Changing a minibinder against a bacterial peptidase

The target was a bacterial peptidase, possibly a single domain of a larger protein. Its site was formed mostly by helices and loops, with many acidic side chains set among hydrophobic patches.

Target sequence: MNDNNNKQIEDAEAQTWQWLDKAVIGLNLCPFAKKPRANNQIKLVISQADNSNDLTNDLLAELDFLTNTPAEQTDTTVIVIPNFLTDFTDYLHVLDVADMLIDQMGYRGTFQLASFHPNYQFDGTEPNDAENLTNTAPFPMLHLIREDSMEKVLTKYPDPESIPVNNIKTVESLSEEQMGEIYSFKRSGKP

The starting design was a 65-residue minibinder: MLTFEEAAELRRKMSREELNDFARYAKRLAKEKGVKLQIPKGAPVERLTRYEVFLLYRAVAKLER

Predicted complex (target, then binder):
Amino acid sequence: MNDNNNKQIEDAEAQTWQWLDKAVIGLNLCPFAKKPRANNQIKLVISQADNSNDLTNDLLAELDFLTNTPAEQTDTTVIVIPNFLTDFTDYLHVLDVADMLIDQMGYRGTFQLASFHPNYQFDGTEPNDAENLTNTAPFPMLHLIREDSMEKVLTKYPDPESIPVNNIKTVESLSEEQMGEIYSFKRSGKP
Amino acid sequence: MLTFEEAAELRRKMSREELNDFARYAKRLAKEKGVKLQIPKGAPVERLTRYEVFLLYRAVAKLER
Repeated sequence: MNDNNNKQIEDAEAQTWQWLDKAVIGLNLCPFAKKPRANNQIKLVISQADNSNDLTNDLLAELDFLTNTPAEQTDTTVIVIPNFLTDFTDYLHVLDVADMLIDQMGYRGTFQLASFHPNYQFDGTEPNDAENLTNTAPFPMLHLIREDSMEKVLTKYPDPESIPVNNIKTVESLSEEQMGEIYSFKRSGKP
Repeated sequence: MLTFEEAAELRRKMSREELNDFARYAKRLAKEKGVKLQIPKGAPVERLTRYEVFLLYRAVAKLER
């Protein structure tokens, strides 16, 4: 058994839970994450893949798990990718392949992917623009979302169009102290 | 105004080609009007989540007024 590999997995898991609690939930960037987090319905998978083929196997296994598991038990899965895809362009290519696999396997309409990355960049922004923080994470991720779960929440949300606008306002208003506490993994703005 | 439920239904009915055509139209209209769309840099628009497609529908509806 490789103790360094287990330490890496534990560290990635801890960093991801901290980011989820402090950024995603703590800044209300995803208003729908609080309930599944409190109910232990979020599955966090630290992928050991260092290439696209091994990651594909992880993705297919986790899609199969969600298919055979009720949302009450596991509502959503976050596949964390600590061992490769540090380049955002490479990550986007993998994300595109992952989405095509969802189509090919007949999962379109059942599952969708959301994206998070340490160097996340929205179109039309500069790399260091604060609005990119809404999707900035400590590792590249594949977030597997049940379309039915998302639809139920958003259908009842009074103004779902406002969520990204409010998220941008929130991250743009962060003090340097908040940035250092919440986004310590982000190189921009670190001492 | 289009609700999220209505947009999600439209997305479920759209072929990949139709979604691509809508996304290209939305990008062209946003560029003409000088408006940014919240999509990842360099990503194919047809790979957007159901929520992101909803945001595009809403943006297009506002820009076409």

All structures and shifts in binding described here were computed, and none was checked by measurement. Each candidate carried one or more changes to the binder and was compared with the reference, the best design up to that point.

The first candidate was Arg12Leu, in the binder's first helix, where the arginine had no steady contact with the target. Predicted binding was essentially unchanged, and the starting design remained the reference. The leucine only grazed the target's Arg108 and Gly109, while the binder's Arg11 gained a hydrogen bond to the Arg108 backbone. Position 12 was probably too peripheral for a hydrophobic group to add much.

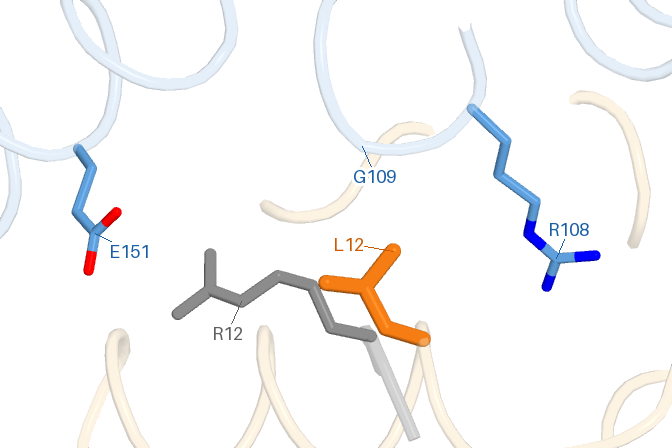
Arg12Leu near the target's Arg108, Gly109 and Glu151, with the old side chain in gray, the new one in orange and target residues in blue. Throughout, dashed lines are the polar contacts of just the one model drawn; the text counts only contacts that most of the models share.

Next came Phe4Arg/Arg11Lys/Glu46Asp. In the first helix, Phe4 had rested on the target's Glu151 and Leu154, and Arg11 had formed a salt bridge with its Glu147 while lying near its Arg108. Glu46, in a loop, had brushed the target's Asp99. Computed binding stayed about level. The binder shifted, and Arg4 reached the target's Pro160 and hydrogen-bonded to the backbone of Tyr157 and Pro158. Lys11 kept the salt bridge, and Asp46 had no lasting partner. Packing gained in the binder's loop may have offset contacts lost elsewhere.

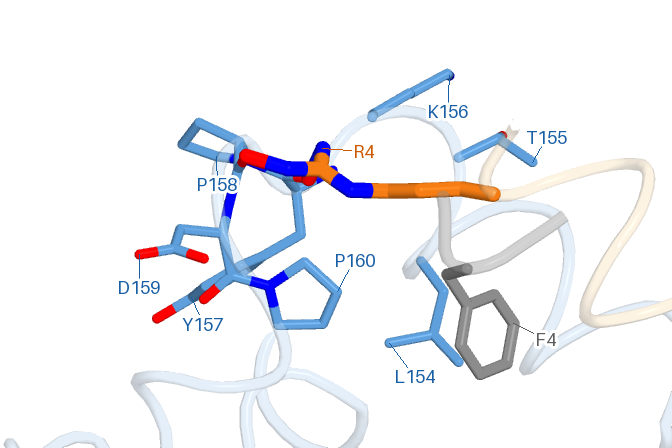
Phe4Arg beside the target's stretch from Leu154 to Pro160.

Gln38Leu/Ile39Val/Ala43Ser altered the long loop between the binder's second and third helices. Gln38 had lain against the target's Phe122, Ile39 had shared a backbone hydrogen bond with its Asp123, and Ala43 had just reached its Leu92. This candidate was a better predicted binder and became the reference. Leu38 touched Pro164 as well as Phe122, while Val39 and Ser43 kept the earlier contacts. The binder's Pro40 also met the target's Phe88, and its Arg16 paired with Asp96. The loop may have seated better, although no single change could be credited.

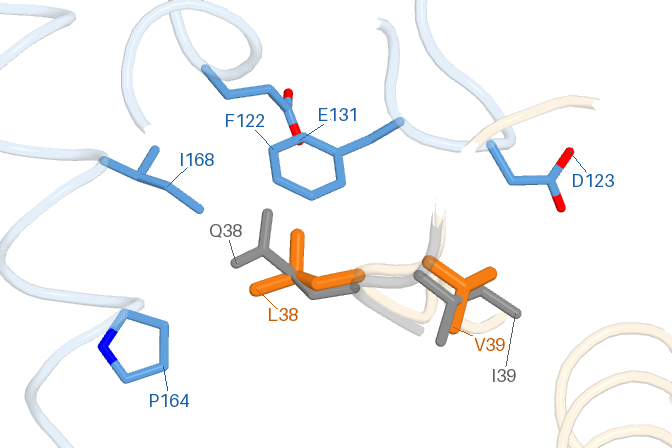
Gln38Leu and Ile39Val with the target's Phe122, Asp123, Glu131, Pro164 and Ile168.

In Arg11Ala/Pro44Ile/Val45Thr, the binder lost an arginine that sat near the target's like-charged Arg108, along with two loop residues that had no regular partners. Predicted affinity was lower. The candidate could not be placed reliably on the target, so its new contacts were unknown. The old ones offered little explanation, though replacing a proline could have loosened the loop.

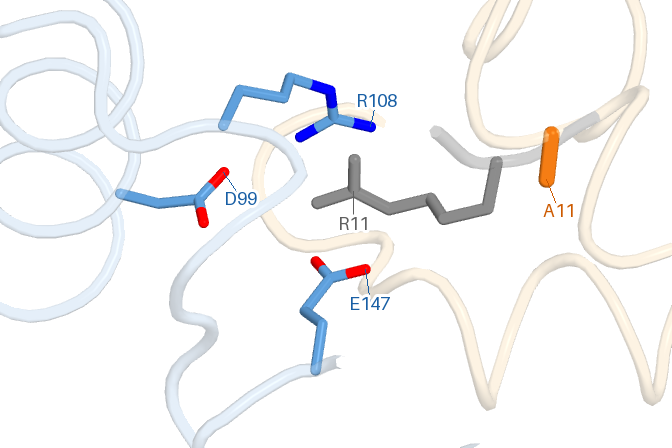
Arg11Ala with the target's Asp99, Arg108 and Glu147.

Ser15Tyr replaced a small residue in the turn after the binder's first helix, where it had lightly touched the target's Arg108. Computed binding went down, and no dependable binding arrangement emerged. A serine just before a helix often caps it, so a bulky ring might have disturbed the turn or crowded the target.

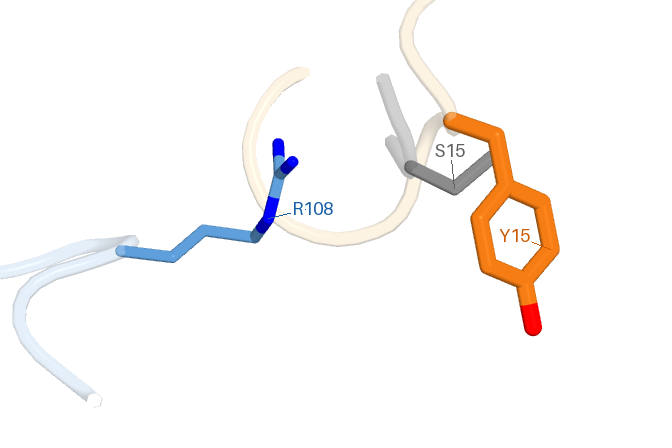
Ser15Tyr next to the target's Arg108.

Phe4Tyr/Thr49Ser/Arg58Lys combined conservative changes. Phe4 had contacted the target's Glu151 and Leu154, and Thr49, just before the third helix, had touched its Gln112. Arg58, within that helix, had lain along the target's Glu161 and formed a salt bridge with it. The result was a poorer predicted binder whose position on the target was uncertain. Lysine keeps the charge but lacks arginine's broad, flat end, which was one possible cost among the three changes.

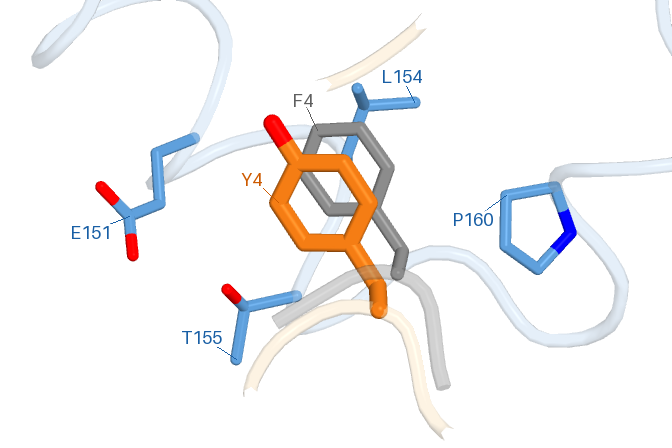
Phe4Tyr with the target's Glu151, Leu154, Thr155 and Pro160.

Leu38Thr/Phe54Leu changed the loop leucine that sat on the target's Phe122 and Pro164, and the third-helix phenylalanine that covered its Pro160 and Glu161. Predicted affinity was far lower, with no trustworthy model of the complex. Both replacements were smaller, so they may have left gaps over two parts of the site at once.

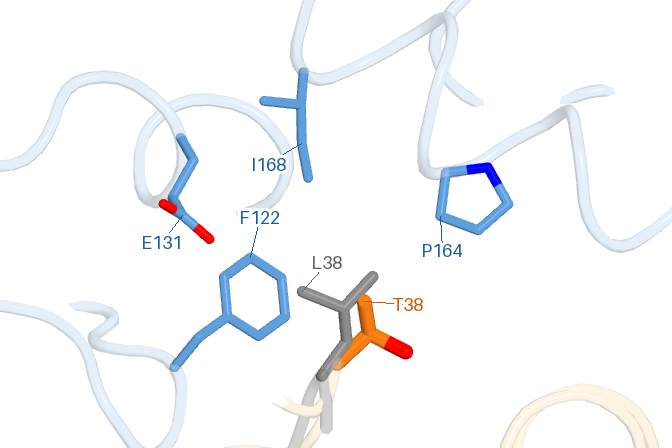
Leu38Thr with the target's Phe122, Glu131, Pro164 and Ile168.

The next candidate was Ser43Ala/Val45Ile/Tyr51Phe. In the loop, Ser43 had skimmed the target's Leu92 and Val45 had made no consistent contact. Tyr51, in the third helix, had pressed against the target's Leu154 and Pro160 and hydrogen-bonded to the Pro160 backbone. Predicted binding was reduced, and the placement was unreliable. Losing the tyrosine's hydroxyl might have mattered in this arrangement, but the loop changes could equally have been responsible.

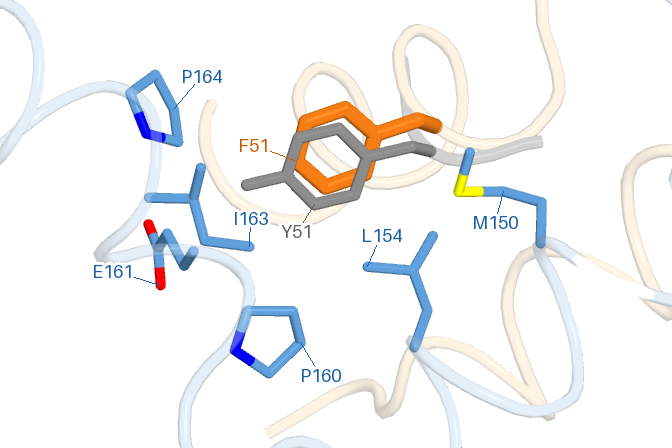
Tyr51Phe among the target's Met150, Leu154, Pro160, Glu161, Ile163 and Pro164.

Arg12His/Arg47Glu replaced two arginines. In this reference, Arg12 had a salt bridge with the target's Glu151, and Arg47, in the loop, lay across its Leu95, Asp96 and Asp99. The candidate was predicted to bind more weakly and found no convincing position. A glutamate facing the aspartates would probably be repelled, and a mostly neutral histidine would be a poor substitute in a salt bridge.

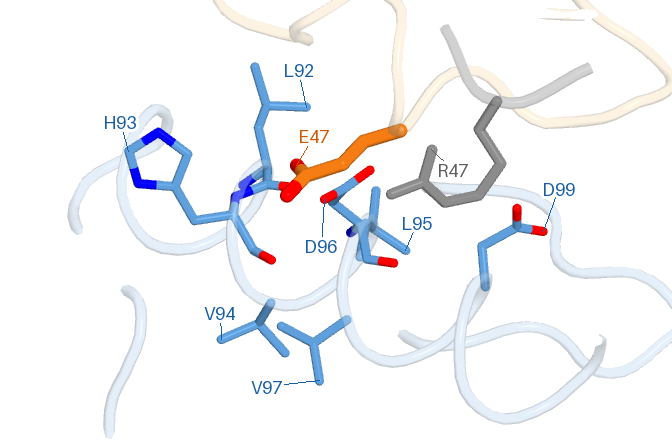
Arg47Glu, laid onto the reference's pose, beside the target's Leu92 to Val97 and Asp99.

Arg11Ser changed only the first-helix arginine near the target's Arg108. Computed binding went down, leaving the complex poorly defined. The contacts did not explain this, since removing a like charge might have been expected to help. Lysine had been tolerated here in an earlier combination and alanine had been part of a loss, which suggested a preference for a long, positive side chain against this acidic target.

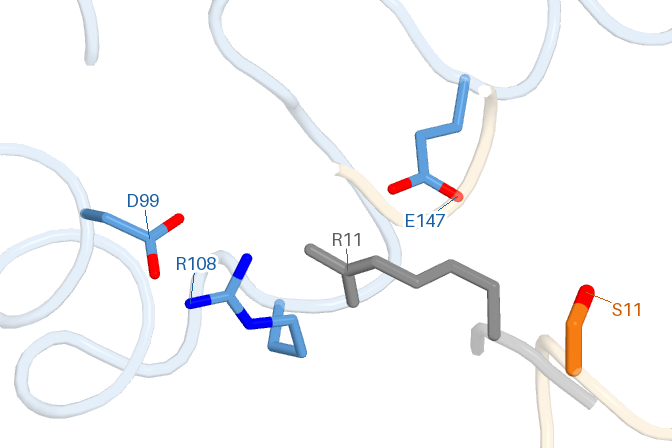
Arg11Ser with the target's Asp99, Arg108 and Glu147.

Pro40Asp/Pro44Leu/Arg47Ala fell entirely within the binder's long loop. Pro40 had nestled against the target's Phe88, Leu92 and Tyr120, Pro44 had no stable partner, and Arg47 had covered the target's Leu95, Asp96 and Asp99. This was a much poorer predicted binder, and its contacts could not be established. Plausible causes included placing a charge on a hydrophobic patch, removing a positive group near the aspartates and losing the stiffness of both prolines.

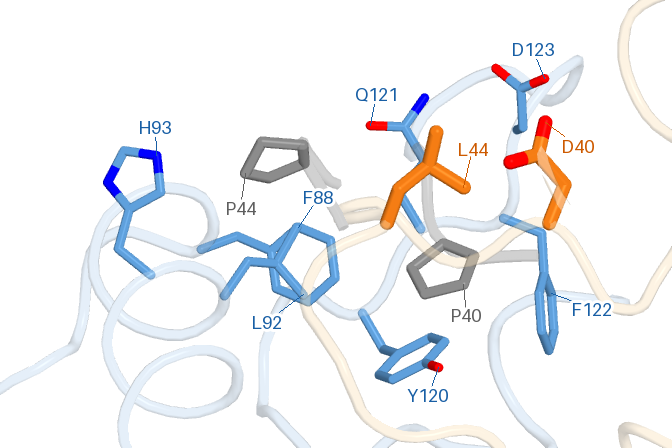
Pro40Asp and Pro44Leu, laid onto the reference's pose, near the target's Phe88, Leu92, His93 and Tyr120 to Asp123.

With Met14Leu/Leu37Glu/Tyr51Trp, the changes were spread across the binder. Met14, just after the first helix, had made a backbone hydrogen bond with the target's Arg108, and Leu37, in the long loop, had grazed its Asp123. Tyr51 had sat on the target's Leu154 and Pro160, bonding to the latter's backbone. Predicted affinity was much lower, and no reliable complex formed in the model. Tryptophan may have been too large, or Glu37 may have been repelled by Asp123.

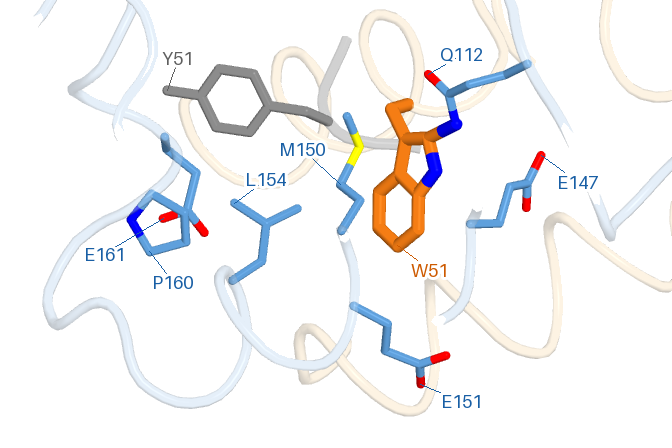
Tyr51Trp with the target's Gln112, Glu147, Met150, Glu151, Leu154, Pro160 and Glu161.

Glu5Lys/Leu38Gln reversed a charge in the first helix and restored the loop's original glutamine. Glu5 had touched the target's Thr155, and Leu38 its Phe122 and Pro164. Predicted binding was improved, making this the new reference. The binder settled into a shifted position, where Gln38 lay against the target's Phe122, Pro164 and Ile168 and hydrogen-bonded to Thr134 and the Glu131 backbone. Lys5 only brushed the target's Glu151, though its charge probably suited that neighbor. The binder's Lys27 gained a salt bridge with Asp123, while Arg12 lost its own with Glu151. Glutamine had made fewer contacts in the starting design, so its value seemed to depend on context, and the two changes could not be separated.

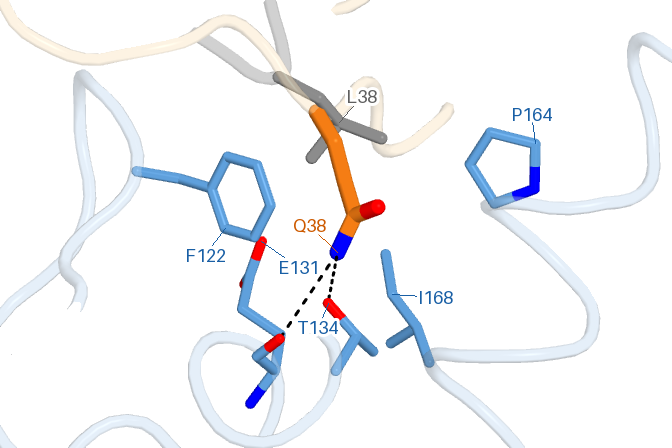
Leu38Gln with the target's Phe122, Glu131, Thr134, Pro164 and Ile168.

Glu46Arg reversed the charge of a loop residue that had no steady hold on the target. This candidate was predicted to bind far more tightly and took over as the reference. Arg46 lay against the target's Leu95 and Asp96, and the neighboring binder residue, Val45, came to rest on Leu92 and His93. The binder's Thr49 lost a hydrogen bond to Gln112. Arginine probably supplied both reach and a favorable charge near this acidic helix, neither of which the earlier aspartate had offered.

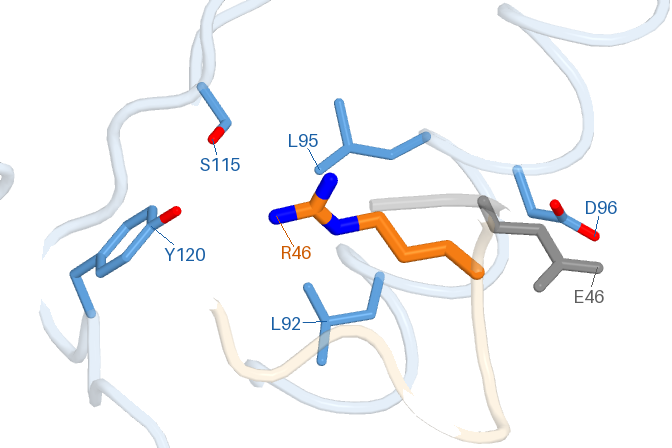
Glu46Arg with the target's Leu92, Leu95, Asp96, Ser115 and Tyr120.

Phe4Tyr was then tried alone, with the phenylalanine now resting on the target's Met150, Glu151 and Leu154. Predicted affinity was about the same, so the reference stayed. Tyrosine kept that packing, extended it to the target's Glu147 and hydrogen-bonded to Glu147 and Gln112. Such bonds may only have repaid the cost of taking a hydroxyl away from water.

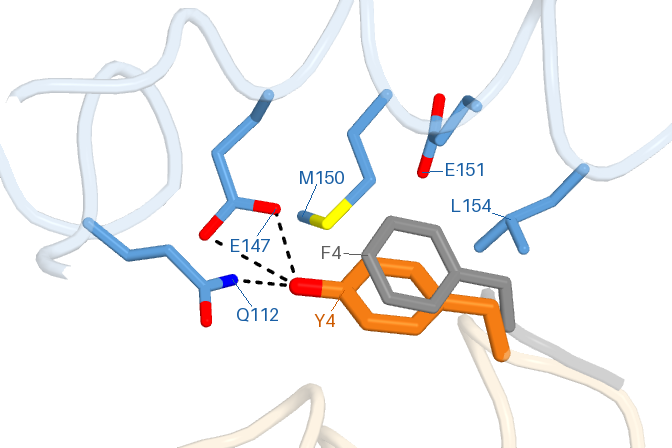
Phe4Tyr with the target's Gln112, Glu147, Met150, Glu151 and Leu154.

Tyr51Phe was also tried on its own. By now the tyrosine lay against the target's Phe32, Met150 and Leu154, with a backbone hydrogen bond to Gln112. Computed binding hardly moved, and the change was not kept. Phenylalanine preserved all those contacts, suggesting that the hydroxyl was dispensable in the shifted arrangement.

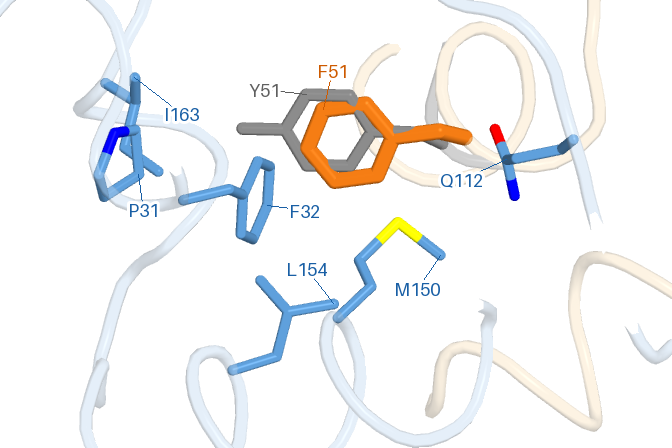
Tyr51Phe with the target's Pro31, Phe32, Gln112, Met150, Leu154 and Ile163.

The best design overall was therefore the Glu46Arg candidate, which differed from the start by Glu5Lys/Ile39Val/Ala43Ser/Glu46Arg. It was a far better predicted binder than the starting design, with a confidently modelled interface.

Final sequence: MLTFKEAAELRRKMSREELNDFARYAKRLAKEKGVKLQVPKGSPVRRLTRYEVFLLYRAVAKLER

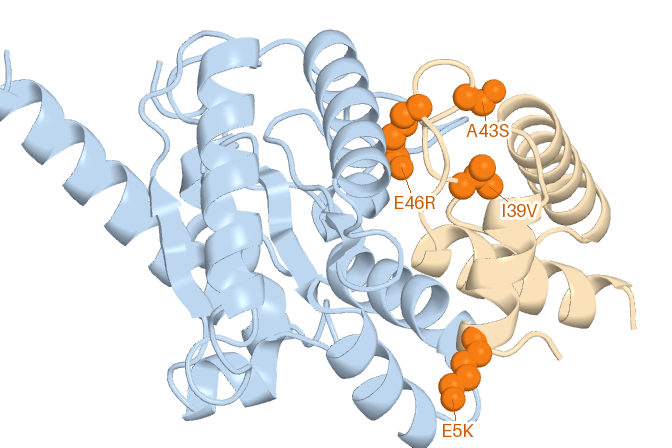
The final complex, with the target in pale blue, the binder in pale orange and side chains that differ from the start as orange spheres.

Against this target, the predictions favored hydrophobic packing bordered by long, positive side chains. Binder positions 4 and 51 covered the target's Met150 and Leu154, and each accepted phenylalanine or tyrosine in the final arrangement. The binder's Phe54 and Leu55 extended that surface over Pro160. In the loop, Gln38 combined packing with hydrogen bonds, Val39 held the target's Asp123 through the backbone, and Val45 rested on its Leu92 and His93.

The clearest single gain in predicted affinity came from arginine at position 46, beside the target's Leu95 and Asp96. Around it, the binder's Arg11 paired with Asp99, Arg16 with Asp96, Lys36 with Glu172, Arg50 with Glu147, and Arg58 and Lys62 with Glu161. The predictions argued against serine at position 11 and tyrosine at 15. With less certainty, because these changes came in groups, they also disfavored acidic residues at 37, 40 and 47, smaller side chains at 38 and 54, tryptophan at 51 and the loss of the loop's prolines.